Researcher: The target is a STAS domain-containing protein from Streptomyces: MGSVPRPRTPGKDDHAGVPPQRSRGVLGDQYALENTWVIAAHGDIDMQNLGPLRMALEETAASHPVTVLDTSGVTFADSTFLNLLLRAHQSTSLRIAAPSEPVRRLLEITGADRVLSLYPSVAQAGRD

The starting minibinder is: SIRELFLRRLENSYPEDEEDAWEVFGEFMREFREEDPSREEEIEALSMSAEIIAEYMRERRRQ

Predicted structure:
């Protein structure tokens, strides 16, 4: 079994010296998977802590053709998060993986699940 | 305008929390879809509605 090559991307290498902090607690690990860049999100996401995640999505959109957003750890999300997803969708090929119950509820009630690309797992989002 | 229609819907419903506002959002989008919009039009309407709800909820928290 061959290992996944380690890409030389600005997102992963640029953030190697900046460890996760509580104020950046919604932005998790980032890594290459197949031909995509994966960004994990977790915790309670709101206007006050969204910034690092927004910046990661913007930076990845500038350097990778496909972004996978792993939302399995998101415990709370509101319309600010939805707006972020829709803006990212308009600017890049965004794949939303493993939506947690709060994320799934937000997307289903608003109907955004009809236009966003949802996958049941990160692995499936990476292979598509 | 689509913006004015959604703002009027939101003001008439006067939702008290985020989830109630999402229900208004969803009903508006279901009606919008009955007009058979393009995918681009649908995404724009979703984006506009999400921005409006975010602003609405910020304003209510200030009150």
């Amino acid at each position: 079994m061959g290992s996944v090559p380690r890409p030389r991307t600005p997102g992963k290498d640029d953030h190697a010296g900046v460890p996760p902090q509580r104020s950046r607690g919604v932005l998790g690990d980032q890594y290459a998977l197949e031909n995509t860049w994966v960004i994990a999100a977790h915790g309670d996401i709101d206007m006050q802590n969204l910034g690092p995640l927004r910046m990661a999505l913007e930076e990845t959109a500038a350097s990778h053709p496909v972004t996978v957003l792993d939302t399995s750890g998101v415990t709370f999300a509101d319309s600010t998060f939805l707006n972020l997803l829709l803006r990212a969708h308009q600017s890049t090929s965004l794949r939303i993986a493993a939506p947690s119950e709060p994320v799934r509820r937000l997307l289903e009630i608003t109907g955004a699940d009809r236009v966003l690309s949802l996958y049941p797992s990160v692995a499936q989002a990476g292979r598509d | 305008s689509i913006r004015e229609l959604f703002l009027r819907r939101l003001e008439n419903s006067y939702p008290e929390d985020e989830e109630d506002a999402w229900e208004v959002f969803g009903e508006f989008m279901r009606e919008f879809r009955e007009e058979d919009p393009s995918r681009e039009e649908e995404i724009e309407a979703l984006s506009m509605s999400a921005e409006i709800i975010a602003e609405y909820m910020r304003e209510r928290r200030r009150q």

Modeller: All structures here, and all effects on binding, are computed rather than measured.

Researcher: What do p.Trp22Lys, p.Glu44Phe and p.Leu46Met do to the binder?

Modeller: Predicted affinity decreases. Trp22 lies against target Asp78, Leu106, Ile109 and Thr110 and hydrogen-bonds to Ser79. Lysine keeps only Leu106, adding a bond to the target's Ala77 backbone. Met46 preserves leucine's contacts, and Phe44 makes no lasting ones. Losing the broad ring may hurt, but the replacements aren't separated.

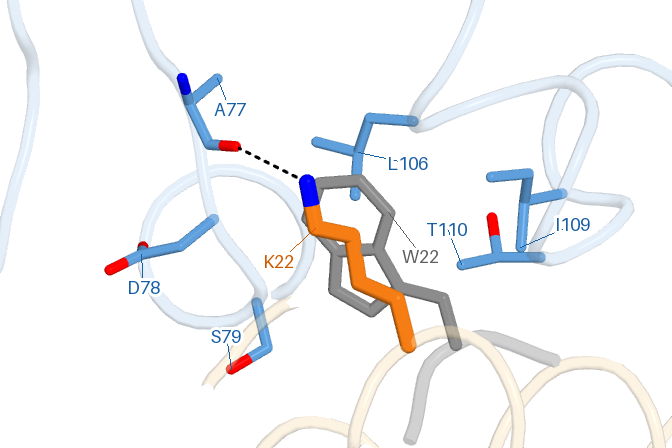
Binder p.Trp22Lys, old side chain gray and new orange, with target residues including Ala77, Ser79 and Leu106 in blue. In every panel, a dashed line is a polar contact in that particular model; the discussion ignores those that don't recur across predictions.

Researcher: And p.Glu18Lys, p.Phe25His and p.Arg39Lys?

Modeller: Predicted affinity decreases sharply, and the binder can't be placed reliably. In the parent sequence, Glu18 hydrogen-bonds to target Ser79, Phe25 rests on target Leu82 and Thr110, and Arg39 bonds to the target's Val115 backbone. Disturbing any of these could be responsible.

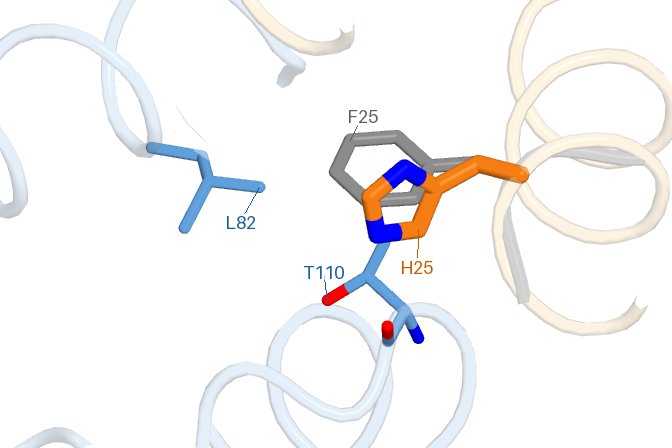
Binder p.Phe25His, overlaid on the parent's pose, beside target Leu82 and Thr110.

Researcher: What about p.Glu19Val, p.Glu42Gln and p.Leu46Ile?

Modeller: There is another large decrease in predicted affinity, with an uncertain binding position. Valine cannot form Glu19's salt bridge to target Arg105. The other replacements alter residues that both touch target Val115, so the cause is unresolved.

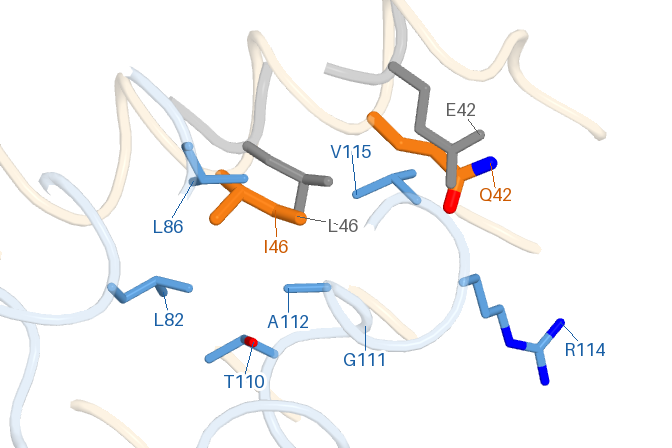
Binder p.Leu46Ile and p.Glu42Gln near target Leu86, Ala112, Arg114 and Val115.

Researcher: How does p.Arg33Ser fare?

Modeller: It greatly decreases predicted affinity. Arg33 hydrogen-bonds to the target's Gly111 backbone and lies along target Arg114 despite their like charges. Serine bonds to Arg114 instead, and is probably too short to reach Gly111.

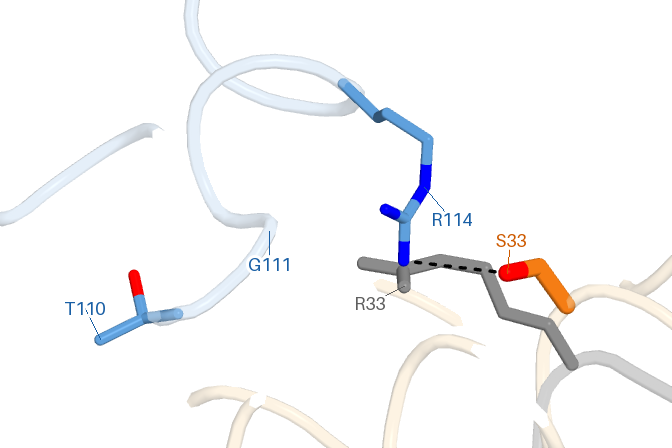
Binder p.Arg33Ser with target Thr110, Gly111 and Arg114.

Researcher: What follows from p.Gly26Trp, p.Ile43Ser and p.Glu51Asn?

Modeller: Predicted affinity decreases. Trp26 gains a bond to the target's Ile109 backbone and contact with Thr110. However, Ser43 only grazes target His89, Gln90 and Val115, where isoleucine nestled, and Asn51 loses the salt bridge to target Arg87. The losses seem to outweigh the gains.

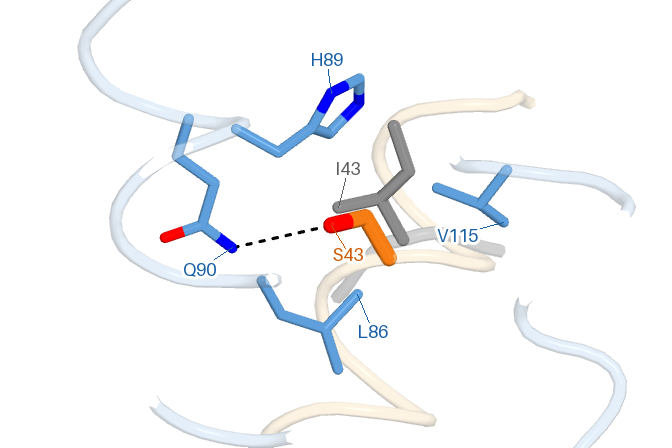
Binder p.Ile43Ser with target Leu86, His89, Gln90 and Val115.

Researcher: And p.Arg33His?

Modeller: Predicted affinity decreases, though less than with serine. Histidine holds no stable contact with the target. Both replacements lose the bond to target Gly111, suggesting that arginine's reach matters, but the contacts don't explain why serine fares worse.

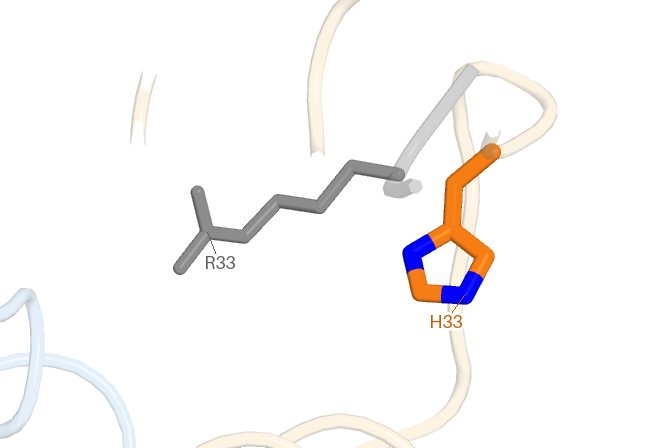
Binder p.Arg33His, with the parent overlaid on the new pose and no target residue close enough to draw.

Researcher: What of p.Glu18Arg, p.Glu19Thr and p.Glu23Lys?

Modeller: This design's predicted affinity decreases steeply. Residue 18 trades its hydrogen bonds to target Ser79 for contact with Phe76, Thr19 loses the bridge to target Arg105, and Lys23 scarcely reaches target Ile109. Making this acidic stretch positive may also be unfavorable near Arg105.

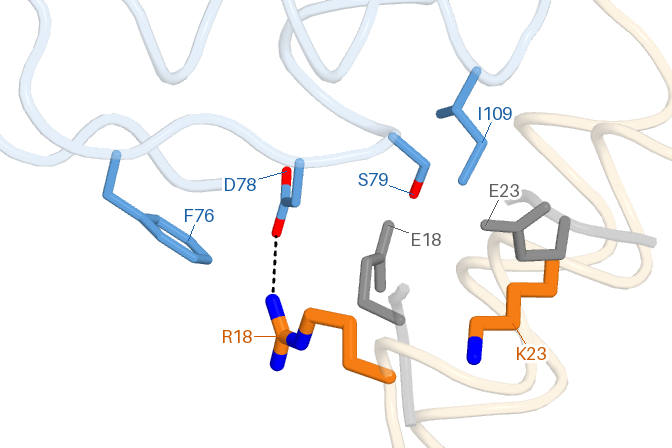
Binder p.Glu18Arg and p.Glu23Lys with target Phe76, Asp78, Ser79 and Ile109.

Researcher: What does p.Leu46Ile do alone?

Modeller: It decreases predicted affinity greatly, leaving no dependable pose. Leu46 fits against the target's nonpolar Leu86, Ala112 and Val115. Isoleucine is similarly hydrophobic but branches nearer the backbone, so shape appears critical. This replacement could by itself account for the earlier decrease in the design containing it.

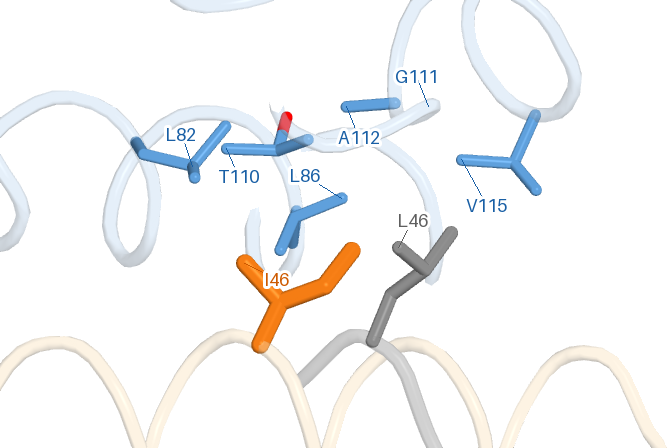
Binder p.Leu46Ile among target Leu82, Leu86, Ala112 and Val115.

Researcher: How about p.Glu19Asp, p.Glu44Tyr and p.Ile53Val?

Modeller: Together they decrease predicted affinity. Asp19 keeps the charge but loses the bridge to target Arg105, presumably because it is shorter. Tyr44 finds no steady partner, while Val53 still touches target Ser79. Their individual effects are unknown.

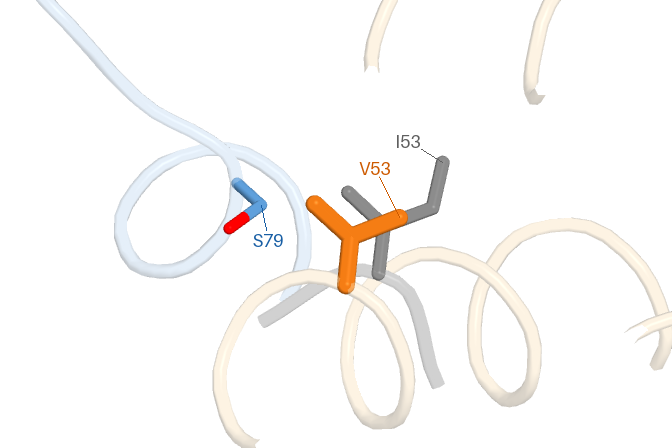
Binder p.Ile53Val beside target Ser79.

Researcher: And p.Glu44Asp?

Modeller: Predicted affinity increases, and this becomes the parent sequence. Glu44 only brushes target Gln90, whereas aspartate hydrogen-bonds to it, perhaps because the shorter chain positions its carboxylate better. Elsewhere, binder Glu42 gains a salt bridge to target Arg114, and binder Ala54 meets target Ser79.

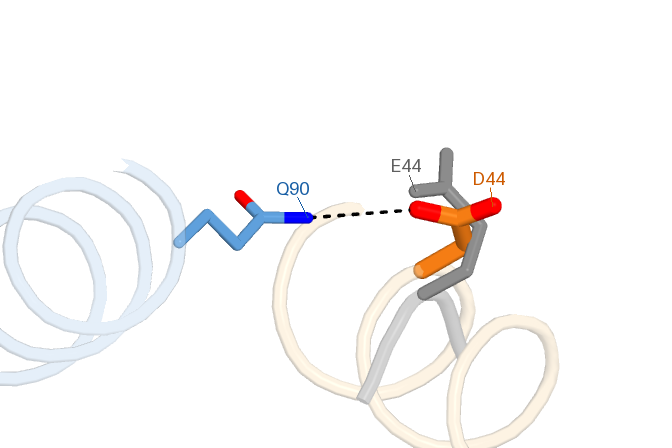
Binder p.Glu44Asp beside target Gln90.

Researcher: What happens with p.Glu51Asp?

Modeller: Here the same shortening decreases predicted affinity. Asp51 keeps the bridge to target Arg87 and adds a hydrogen bond to Asn83, while binder Ala54 leaves target Ser79. These contacts don't clearly explain the result.

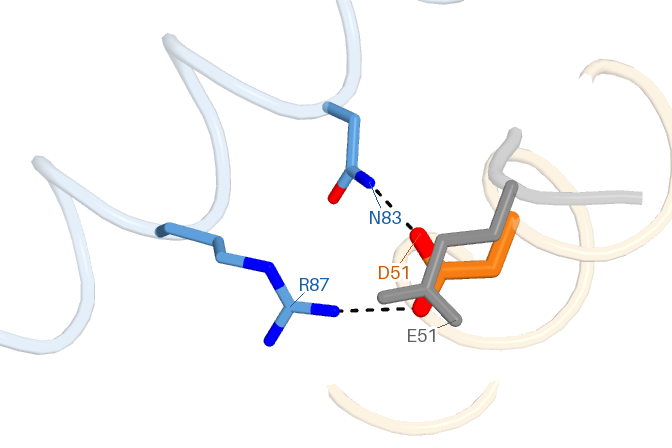
Binder p.Glu51Asp with target Asn83 and Arg87.

Researcher: And with p.Glu19Trp?

Modeller: A large decrease in predicted affinity follows. Tryptophan leans on target Arg105 but cannot pair with its charge as glutamate does. Neighboring binder Glu18 also loses its hold on target Asp78 and Ser79, so the damage seems to spread.

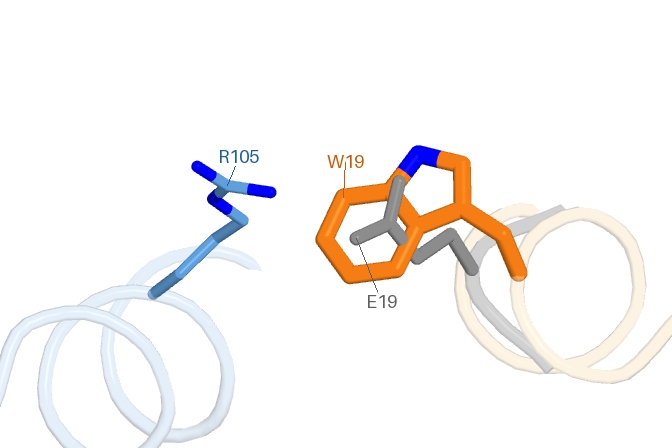
Binder p.Glu19Trp beside target Arg105.

Researcher: What about p.Leu46Glu?

Modeller: Predicted affinity decreases drastically, and no trustworthy pose emerges. Burying a carboxylate against target Leu86, Ala112 and Val115 would probably strip away its water without supplying a compensating partner.

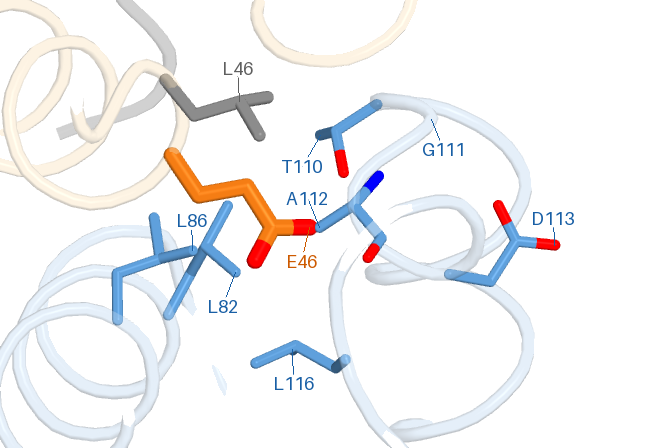
Binder p.Leu46Glu, overlaid on the parent's pose, near target Leu82, Leu86 and Ala112.

Researcher: How does p.Ile43Val fare?

Modeller: It increases predicted affinity and joins Asp44 in the parent sequence. The smaller valine retains contact with target His89, Gln90 and Val115. Binder Ser47 now meets target Leu86, and binder Trp22 shifts from target Leu106 and Ile109 to Leu82. The binder may settle differently, though the local contacts don't explain the gain.

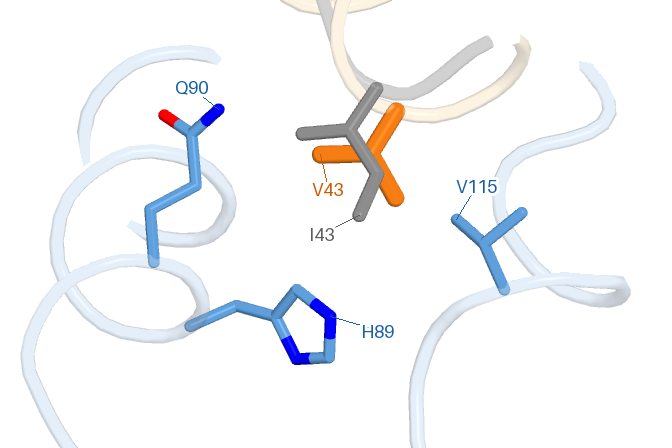
Binder p.Ile43Val with target His89, Gln90 and Val115.

Researcher: What does p.Ser47His do?

Modeller: Predicted affinity decreases sharply. Histidine touches target Asn83 and Arg87 as well as Leu86, but binder Trp22 loses its bond to target Ser79 amid other shifts. The rigid, polar ring may fit poorly despite its wider contact.

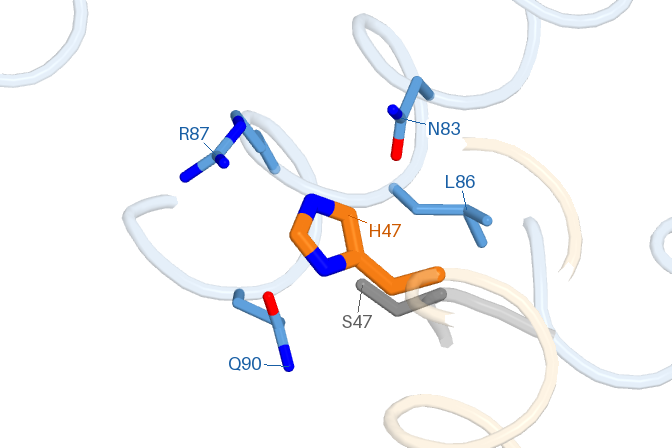
Binder p.Ser47His with target Asn83, Leu86, Arg87 and Gln90.

Researcher: And p.Trp22Leu, p.Ser47Ile and p.Ser49Met?

Modeller: Predicted affinity increases, so all three enter the parent sequence. Leu22 gives up tryptophan's contacts with target Ser79, Leu82 and Thr110 for the nonpolar Leu106 and Ile109. Ile47 extends from target Leu86 to Arg87 and Gln90, and its backbone hydrogen-bonds to target Asn83. Met49 makes no persistent contact. Better hydrophobic fit is plausible, but no single replacement can take the credit.

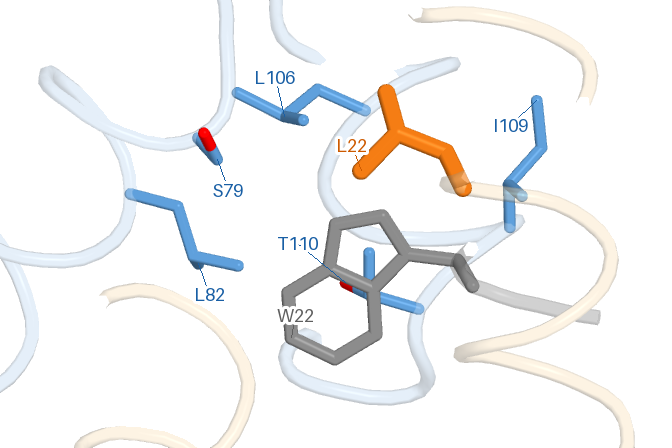
Binder p.Trp22Leu with target Ser79, Leu82, Leu106, Ile109 and Thr110.

Researcher: What about p.Asp17Thr?

Modeller: Predicted affinity is essentially unchanged, and the parent sequence stays. Neither side chain engages the target steadily from this loop position, which probably explains the tolerance.

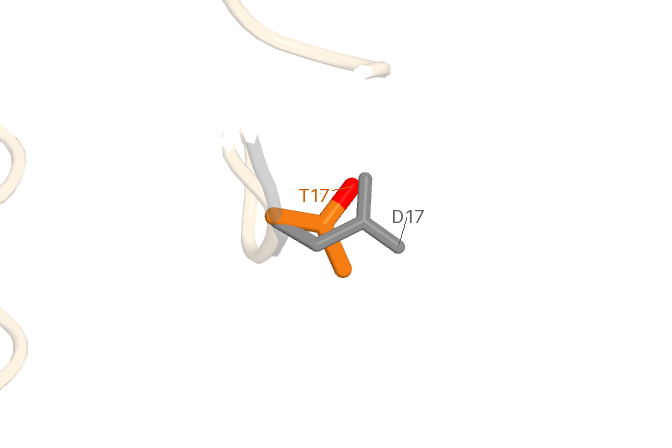
Binder p.Asp17Thr, with no target residue close enough to draw.

Researcher: Which design is best overall?

Modeller: The one carrying p.Trp22Leu, p.Ile43Val, p.Glu44Asp, p.Ser47Ile and p.Ser49Met, whose predicted affinity is far above the start's: SIRELFLRRLENSYPEDEEDALEVFGEFMREFREEDPSREEEVDALIMMAEIIAEYMRERRRQ

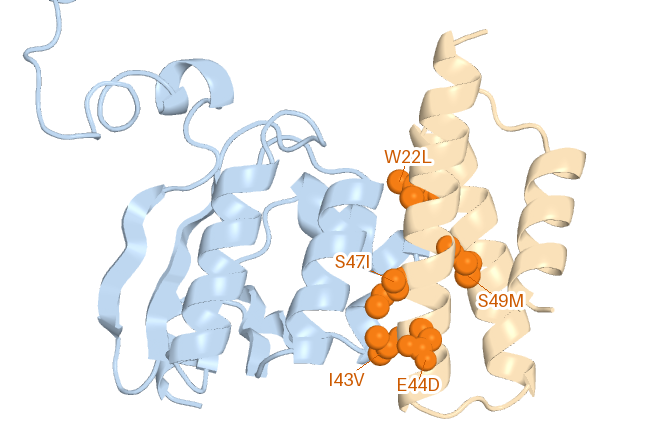
The final complex, target pale blue and binder pale orange, with side chains that differ from the start as orange spheres.

Researcher: What does this target want from a binder?

Modeller: The predictions favor a closely fitted nonpolar center. On the binder's third helix, that means leucine at 46 against target Leu86, Ala112 and Val115, with valine at 43 and isoleucine at 47 nearby. On the second helix, Leu22 and Phe25 cover target Leu82, Leu106, Ile109 and Thr110. Support for Leu22, Phe25 and Ile47 comes only from combined replacements.

Around that center, they favor polar side chains of suitable length: Glu19 for target Arg105, Arg33 for the target's Gly111 backbone, Asp44 for target Gln90, Glu51 for target Arg87 and, less certainly, Glu18 for target Ser79. They argue against charge or early branching at 46, histidine at 47, shorter residues at 33 or 51, and giving up glutamate at 19.